# Nanobody variants against a bacterial N-acetyltransferase

The target, a bacterial N-acetyltransferase: MIRVVQKTDITKVADIWLDTNIKAHNFISAQYWESNYEMVKEMLLQAEVYVCESNGEIQGFIGLNGDYIEGIFVCDRLQSQGIGKLLLDFVKESRTQLSLNVYQKNTRAIHFYQREGFEIQNEGLDEATGEKDYVMTWR

The starting nanobody: QLQLVESGGGLVQAGGSLRLSCTASGSALVMGWFRQGPGKEREFVAVIILRNGNTYYVDSVKGRFTISRDNAKNTLYLQMNSLKSEDTAVYYCAASHTLLFAPTYWGKGTRVTVSS

Here is the predicted structure of the unmutated complex.
Amino acid sequence: MIRVVQKTDITKVADIWLDTNIKAHNFISAQYWESNYEMVKEMLLQAEVYVCESNGEIQGFIGLNGDYIEGIFVCDRLQSQGIGKLLLDFVKESRTQLSLNVYQKNTRAIHFYQREGFEIQNEGLDEATGEKDYVMTWR
Amino acid sequence: QLQLVESGGGLVQAGGSLRLSCTASGSALVMGWFRQGPGKEREFVAVIILRNGNTYYVDSVKGRFTISRDNAKNTLYLQMNSLKSEDTAVYYCAASHTLLFAPTYWGKGTRVTVSS
Repeated sequence: MIRVVQKTDITKVADIWLDTNIKAHNFISAQYWESNYEMVKEMLLQAEVYVCESNGEIQGFIGLNGDYIEGIFVCDRLQSQGIGKLLLDFVKESRTQLSLNVYQKNTRAIHFYQREGFEIQNEGLDEATGEKDYVMTWR
Repeated sequence: QLQLVESGGGLVQAGGSLRLSCTASGSALVMGWFRQGPGKEREFVAVIILRNGNTYYVDSVKGRFTISRDNAKNTLYLQMNSLKSEDTAVYYCAASHTLLFAPTYWGKGTRVTVSS
């Protein structure tokens, strides 16, 4: 079931954000993500967030700012079960276009977005980490 | 490319006050201050959401520090009151165009030293 995030979910959602970023981005130190955890926890209240929930368990979420996808985050043990697609399909119903950034080394995420109809538009450098990224779009 | 230039750092006695400034060359969604003390990791201090003015602070500075912005001058401020020796650090201005990623743009920092 996909629903709007509630204030009582924020700690769980922030924990998923932290765990998934550390595991998906082993080319970036875990400390980078950990040092930003408290700030992101506060920022989750400012973003448009939908959670995928089953039996009282938050399985993943999608964060947006307008047509920009902040990210799709799925619990590690529940990955590859189509939760990311469910979240993405839900937001596509109310949008005519979407965009995002993804690190070039995160090949799993790039392949997911390509399967879901996104295309690489350009590339750049994330100055905070020194890692190359792509801008990807869907319409 | 967003450029950030900090100023206002210096030497100040404990209990004193100091105001840091950060001039930005363009717009961002979020701006804030981080600091790195001697031998420590860089830590979050304060952030402001530029669209609505909402602010957030790390607990150790709450009630003592105030983040604010002057839209006309495109300048971010950090007013630091009741300074303590543990506030000694290099203070960095930071900005982001996103809400859920770490800040993308950083200034070079301005040093604050709090002496007893």

Much of the target site is helical, including Trp17, Tyr32, Asn36, Met39, Glu42, Met43 and Gln46, while strands supply Tyr68 and Glu70. The starting binder rests Phe34, Phe44 and Pro103 against target Met39, and its CDR3 loop brings Leu99 and Leu100 to Met43. Numbering runs sequentially along each chain, not by an antibody scheme.

All structures and binding effects here come from computation, not measurement. Each variant is compared with the working design, the best one so far.

(1) Asn52Leu is predicted to bind more loosely than the starting design. Binder Asn52 hydrogen-bonds to target Gln46, which a leucine side chain cannot do. That may explain the loss, but the variant's placement is too uncertain to read its contacts. Asn52 stays.

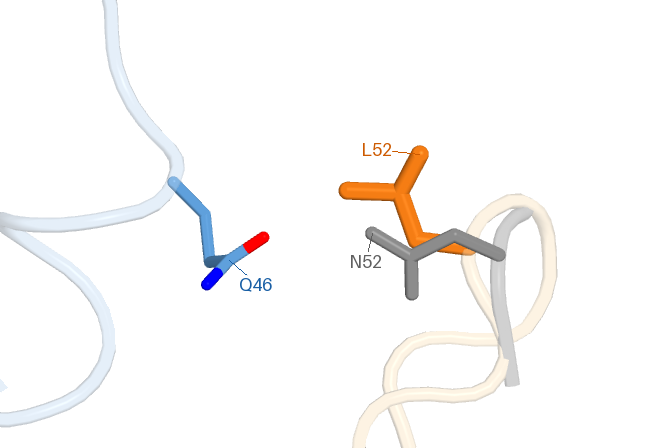
Asn52Leu laid onto the earlier design's pose, with the old side chain gray, the new one orange and target Gln46 blue. Only one of the repeated predictions is pictured each time, with dashes for its possible hydrogen bonds; the description keeps to bonds found in a majority of the models.

(2) Thr104Ser gives a better predicted binder and enters the working design. Both residues only graze target Asp126, Glu127 and Ala128. Serine keeps the hydroxyl and drops a methyl group, which may suit the edge of this loop, though the contacts do not explain the gain.

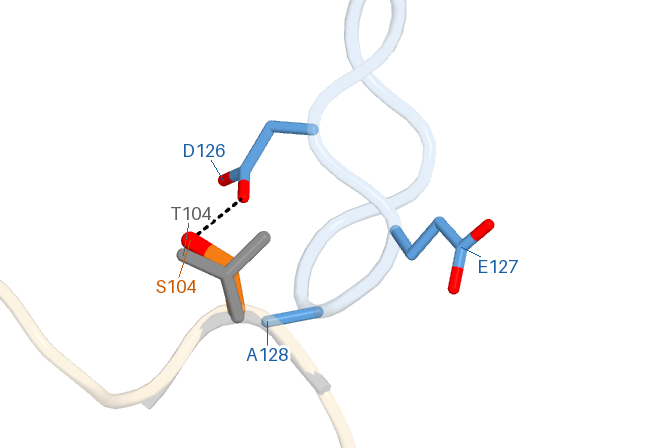
Thr104Ser beside target Asp126, Glu127 and Ala128.

(3) Following Phe101Arg, the modelled complex shows improved binding, and the mutation is kept. Both side chains make only light contact with target Met39, Glu70 and Asn101, but arginine brushes Tyr68 and Tyr103 instead of Trp17 and Asn21. A flexible, positive side chain plausibly suits this polar patch around the acidic Glu70.

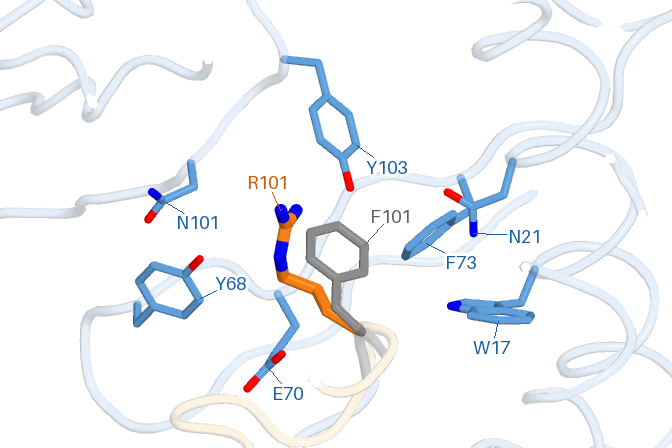
Phe101Arg among target residues including Trp17, Tyr68, Glu70, Asn101 and Tyr103.

(4) For Pro103Ile, the computed result is a gain in binding, so isoleucine is carried forward. It keeps proline's packing against target Met39 and adds backbone hydrogen bonds to Tyr32 and Asn36. Replacing proline frees a backbone NH and relaxes the loop's geometry, which probably helps. Elsewhere, binder Arg51 gains a hydrogen bond to target Asn65, binder Ala102 meets Trp33, and binder Leu99 trades Asn65 for Met43.

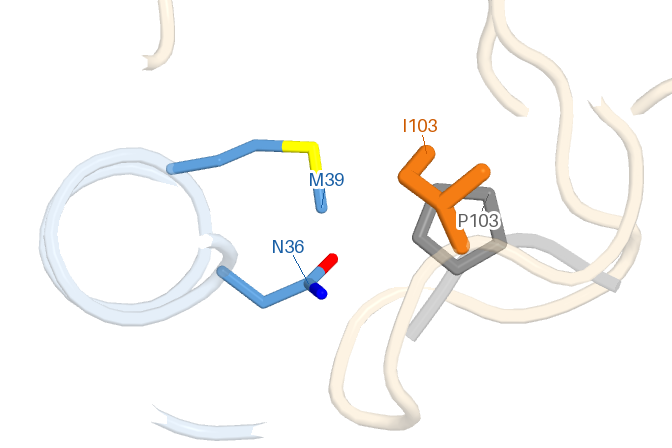
Pro103Ile with target Asn36 and Met39.

(5) Leu100Phe is predicted to bind far more loosely than the working design and is dropped. Binder Leu100 nestles against target Met43, Leu44, Ala47 and Glu70, with backbone hydrogen bonds to Trp17 and Glu70. Phenylalanine keeps those bonds and reaches further, to target residues including Val40, Phe61 and Phe73. However, binder Leu99 loses Met43, and binder Arg101 loses a hydrogen bond it now makes to the backbone of target Asn101. In this design, the ring may unsettle its neighbors.

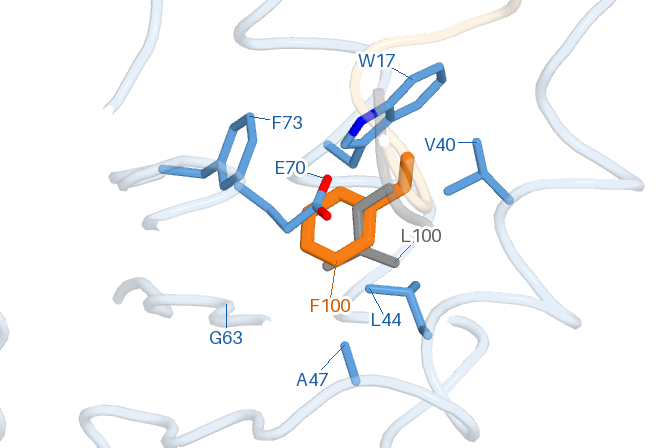
Leu100Phe among target residues including Trp17, Val40, Leu44 and Phe73.

(6) Leu99Asp makes a much worse binder in the prediction, so Leu99 remains. The leucine lies against target Met43, Gln46 and Ala47, and its backbone bonds to Glu70. The variant cannot be placed reliably, but a short, negative side chain is probably a poor match for a partly greasy surface near a glutamate.

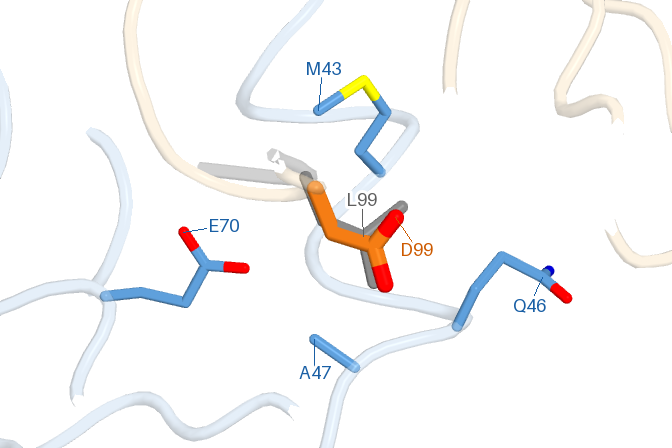
Leu99Asp with target Met43, Gln46, Ala47 and Glu70.

(7) With Asn54Tyr, predicted binding improves, and tyrosine joins the working design. Binder Asn54 hydrogen-bonds to target Gln46, whereas tyrosine bonds to Glu42 and packs against both residues. Its reach and broad ring seem to outweigh a cost nearby, where binder Tyr56 loses its contact with Met43 and its hydrogen bond to Gln46.

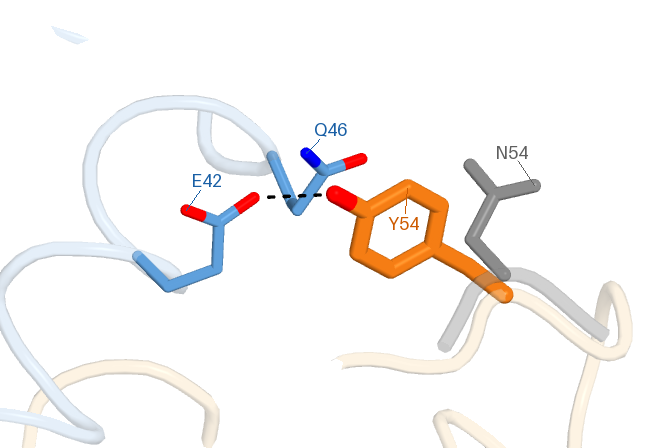
Asn54Tyr beside target Glu42 and Gln46.

(8) For Ala102Thr, the result is a large computed loss, and alanine is retained. Binder Ala102 fits against target Tyr32, Trp33 and Asn36. Threonine adds contact with Trp17 and a hydrogen bond to Tyr32, but the backbone of binder Ile103 loses its own bond to Tyr32. The branched side chain may be too bulky to leave the loop seated as before.

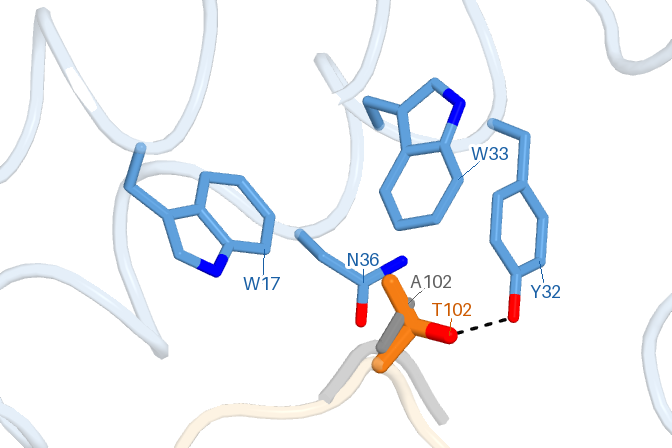
Ala102Thr with target Trp17, Tyr32, Trp33 and Asn36.

(9) Leu100Asp is expected to bind far more weakly and is set aside. Aspartate gives up packing on target Met43 and Ala47, loses the backbone bond to Glu70, and puts a negative charge near that glutamate. Binder Arg51 also loses its bond to target Asn65, and binder Arg101 shifts its bond from target Asn101 to Tyr68. Repulsion and poorer hydrophobic packing are the likely causes.

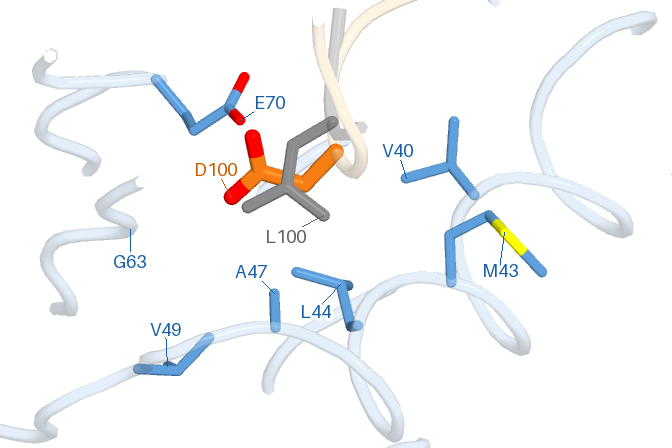
Leu100Asp among target residues including Met43, Leu44, Ala47 and Glu70.

(10) Arg101Leu yields a far worse predicted binder, so arginine stays. In the working design, it packs against target Tyr68 and Asn101 and hydrogen-bonds to the latter's backbone. Leucine only skims target Val40, Tyr68 and Glu70, and apparently lacks both the reach and the polar tip that this patch rewards.

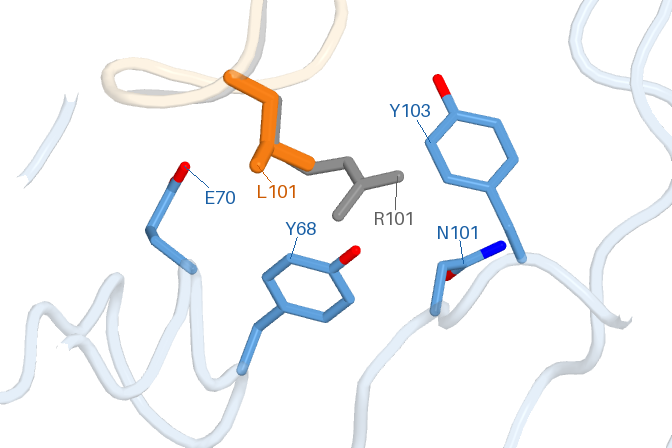
Arg101Leu with target Tyr68, Glu70, Asn101 and Tyr103.

(11) Following Arg101Tyr, the modelled complex shows impaired binding, and the working design is unchanged. Tyrosine preserves the hydrogen bond to the backbone of target Asn101, but rests on Glu70 instead of Tyr68 and Asn101. The surviving bond may be why it suffers less than leucine, while the missing charge and altered packing may leave it behind arginine.

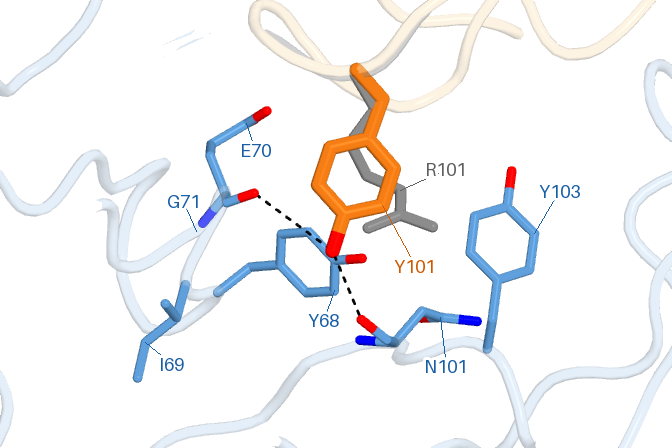
Arg101Tyr among target residues including Tyr68, Glu70 and Asn101.

(12) Leu100Tyr brings a large loss in computed binding and is not kept. Tyrosine retains both backbone bonds, adds packing on target Trp17, Val40, Gly63 and Phe73, and hydrogen-bonds to the Gly63 backbone. Meanwhile, binder positions 99 and 100 both lose target Met43. Burying a hydroxyl in this largely hydrophobic pocket may cost more than the new bond returns.

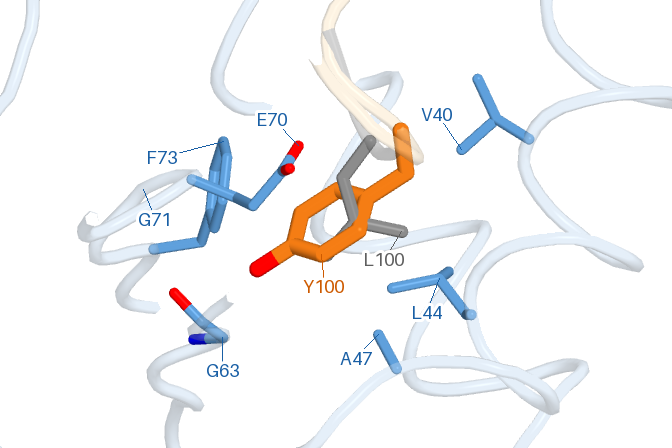
Leu100Tyr among target residues including Val40, Leu44, Gly63 and Phe73.

(13) Ile103Gln is predicted to bind much less tightly, so isoleucine remains. Glutamine still touches target Met39 and keeps the backbone bond to Tyr32, but the one to Asn36 disappears. Removing proline thus seems only part of the story: a branched, hydrophobic side chain may better match the methionine and hold the backbone in place.

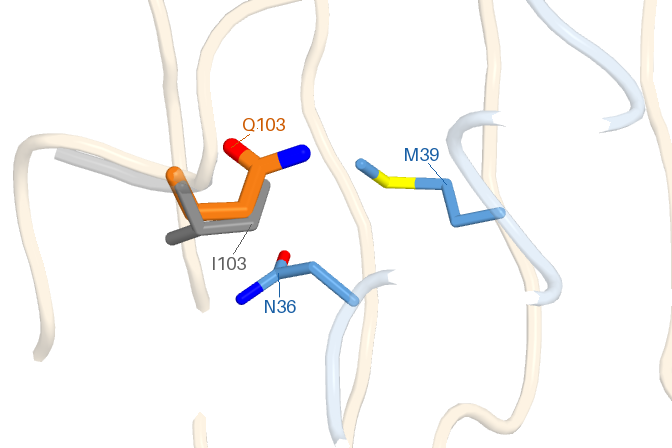
Ile103Gln with target Asn36 and Met39.

(14) Leu100Phe, now on the design carrying Tyr54, gives about the same predicted binding, and leucine stays. The ring makes the same contacts as in variant 5, and binder Leu99 again loses target Met43. This time, though, binder Arg101 keeps its bond to target Asn101 and adds one to Tyr68, while binder Tyr54 and Val58 pick up Met43 and Glu38, respectively. These differences may explain the milder outcome, which argues against the pocket simply being too small for a ring.

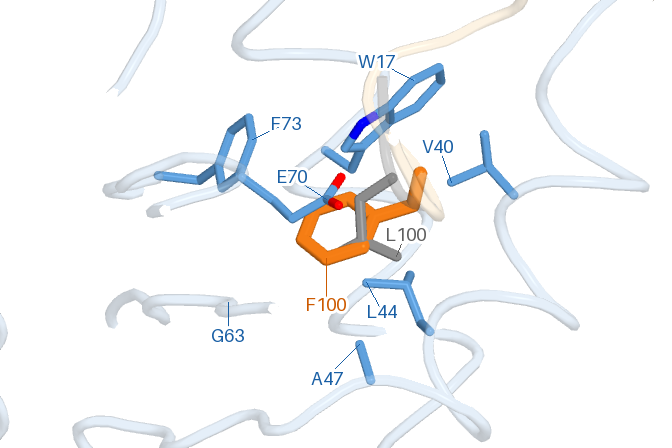
Leu100Phe with target residues including Trp17, Leu44, Glu70 and Phe73.

(15) After Leu99Arg, modelled binding is essentially unchanged, and Leu99 is retained. Arginine preserves the packing on target Met43 and Ala47 and the backbone bond to Glu70. It also contacts Gln46 and bonds to its backbone. Binder Arg101 gains a bond to the Glu70 backbone, while binder Arg51 loses its bond to Asn65. Arginine's long hydrocarbon stem can probably stand in for leucine where aspartate cannot.

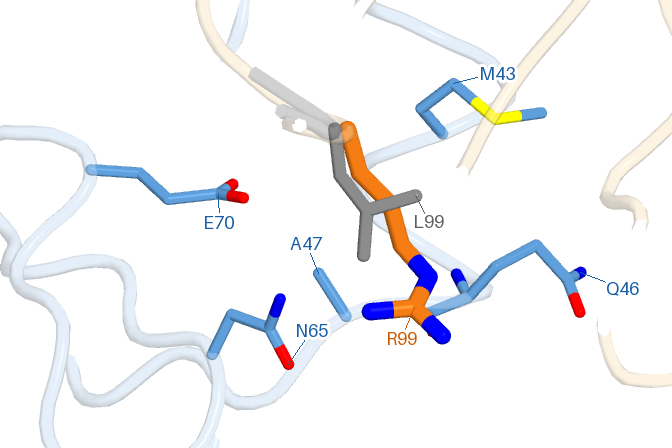
Leu99Arg with target Met43, Gln46, Ala47, Asn65 and Glu70.

(16) For Ser104Leu, the predicted result is a loss, so serine stays. In the working design, binder Ser104 makes a backbone-to-backbone hydrogen bond with target Ala128. Leucine lies against Met39 instead, and binder Ile103 loses its backbone bonds to Tyr32 and Asn36, although binder Ala102 gains one to Tyr32. The larger, greasy side chain appears to pull the loop out of position.

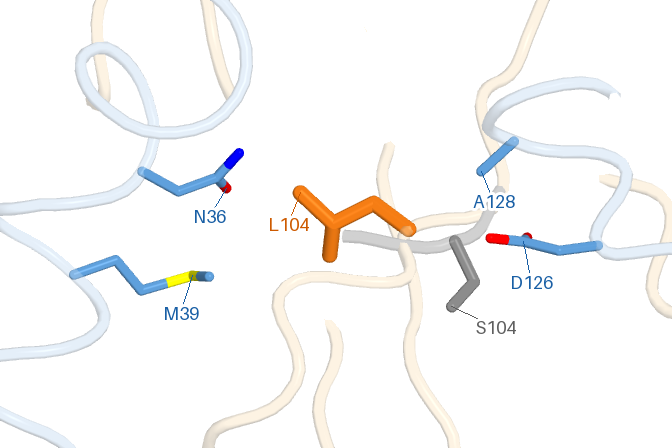
Ser104Leu with target Asn36, Met39, Asp126 and Ala128.

The best design overall is Asn54Tyr + Phe101Arg + Pro103Ile + Thr104Ser. It is predicted to bind far better than the start, with a confidently modelled interface.

Its sequence: QLQLVESGGGLVQAGGSLRLSCTASGSALVMGWFRQGPGKEREFVAVIILRNGYTYYVDSVKGRFTISRDNAKNTLYLQMNSLKSEDTAVYYCAASHTLLRAISYWGKGTRVTVSS

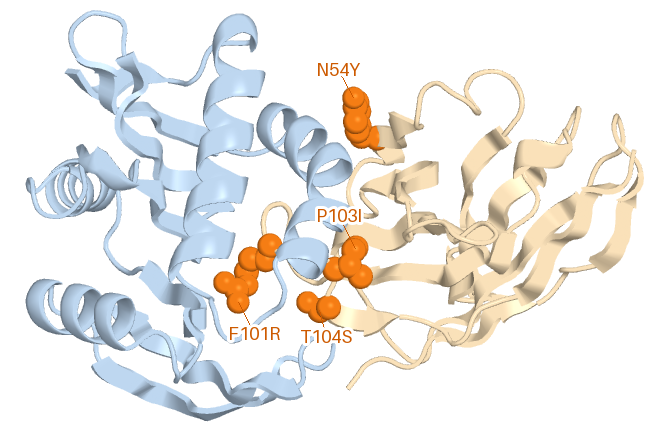
The final complex, with the target pale blue, the binder pale orange and the side chains that differ from the start as orange spheres.

Against this target, the predictions favor an interface carried by binder positions 99 to 104. Position 99 suits leucine or arginine, either able to lie along target Met43 and Ala47. Position 100 favors leucine, with its backbone bonded to target Trp17 and Glu70, and phenylalanine at best draws level. The loop then prefers arginine at 101 to reach target Tyr68 and Asn101, a small alanine at 102, a hydrophobic isoleucine at 103 against target Met39, and a small serine at 104. Outside the loop, binder Asn52 and Tyr54 are preferred near target Glu42 and Gln46.

The predictions disfavor aspartate at binder positions 99 and 100, tyrosine at 100, uncharged replacements at 101, extra bulk at 102 or 104, and proline or glutamine at 103. Added contacts tend not to pay when they cost the loop its existing hydrogen bonds.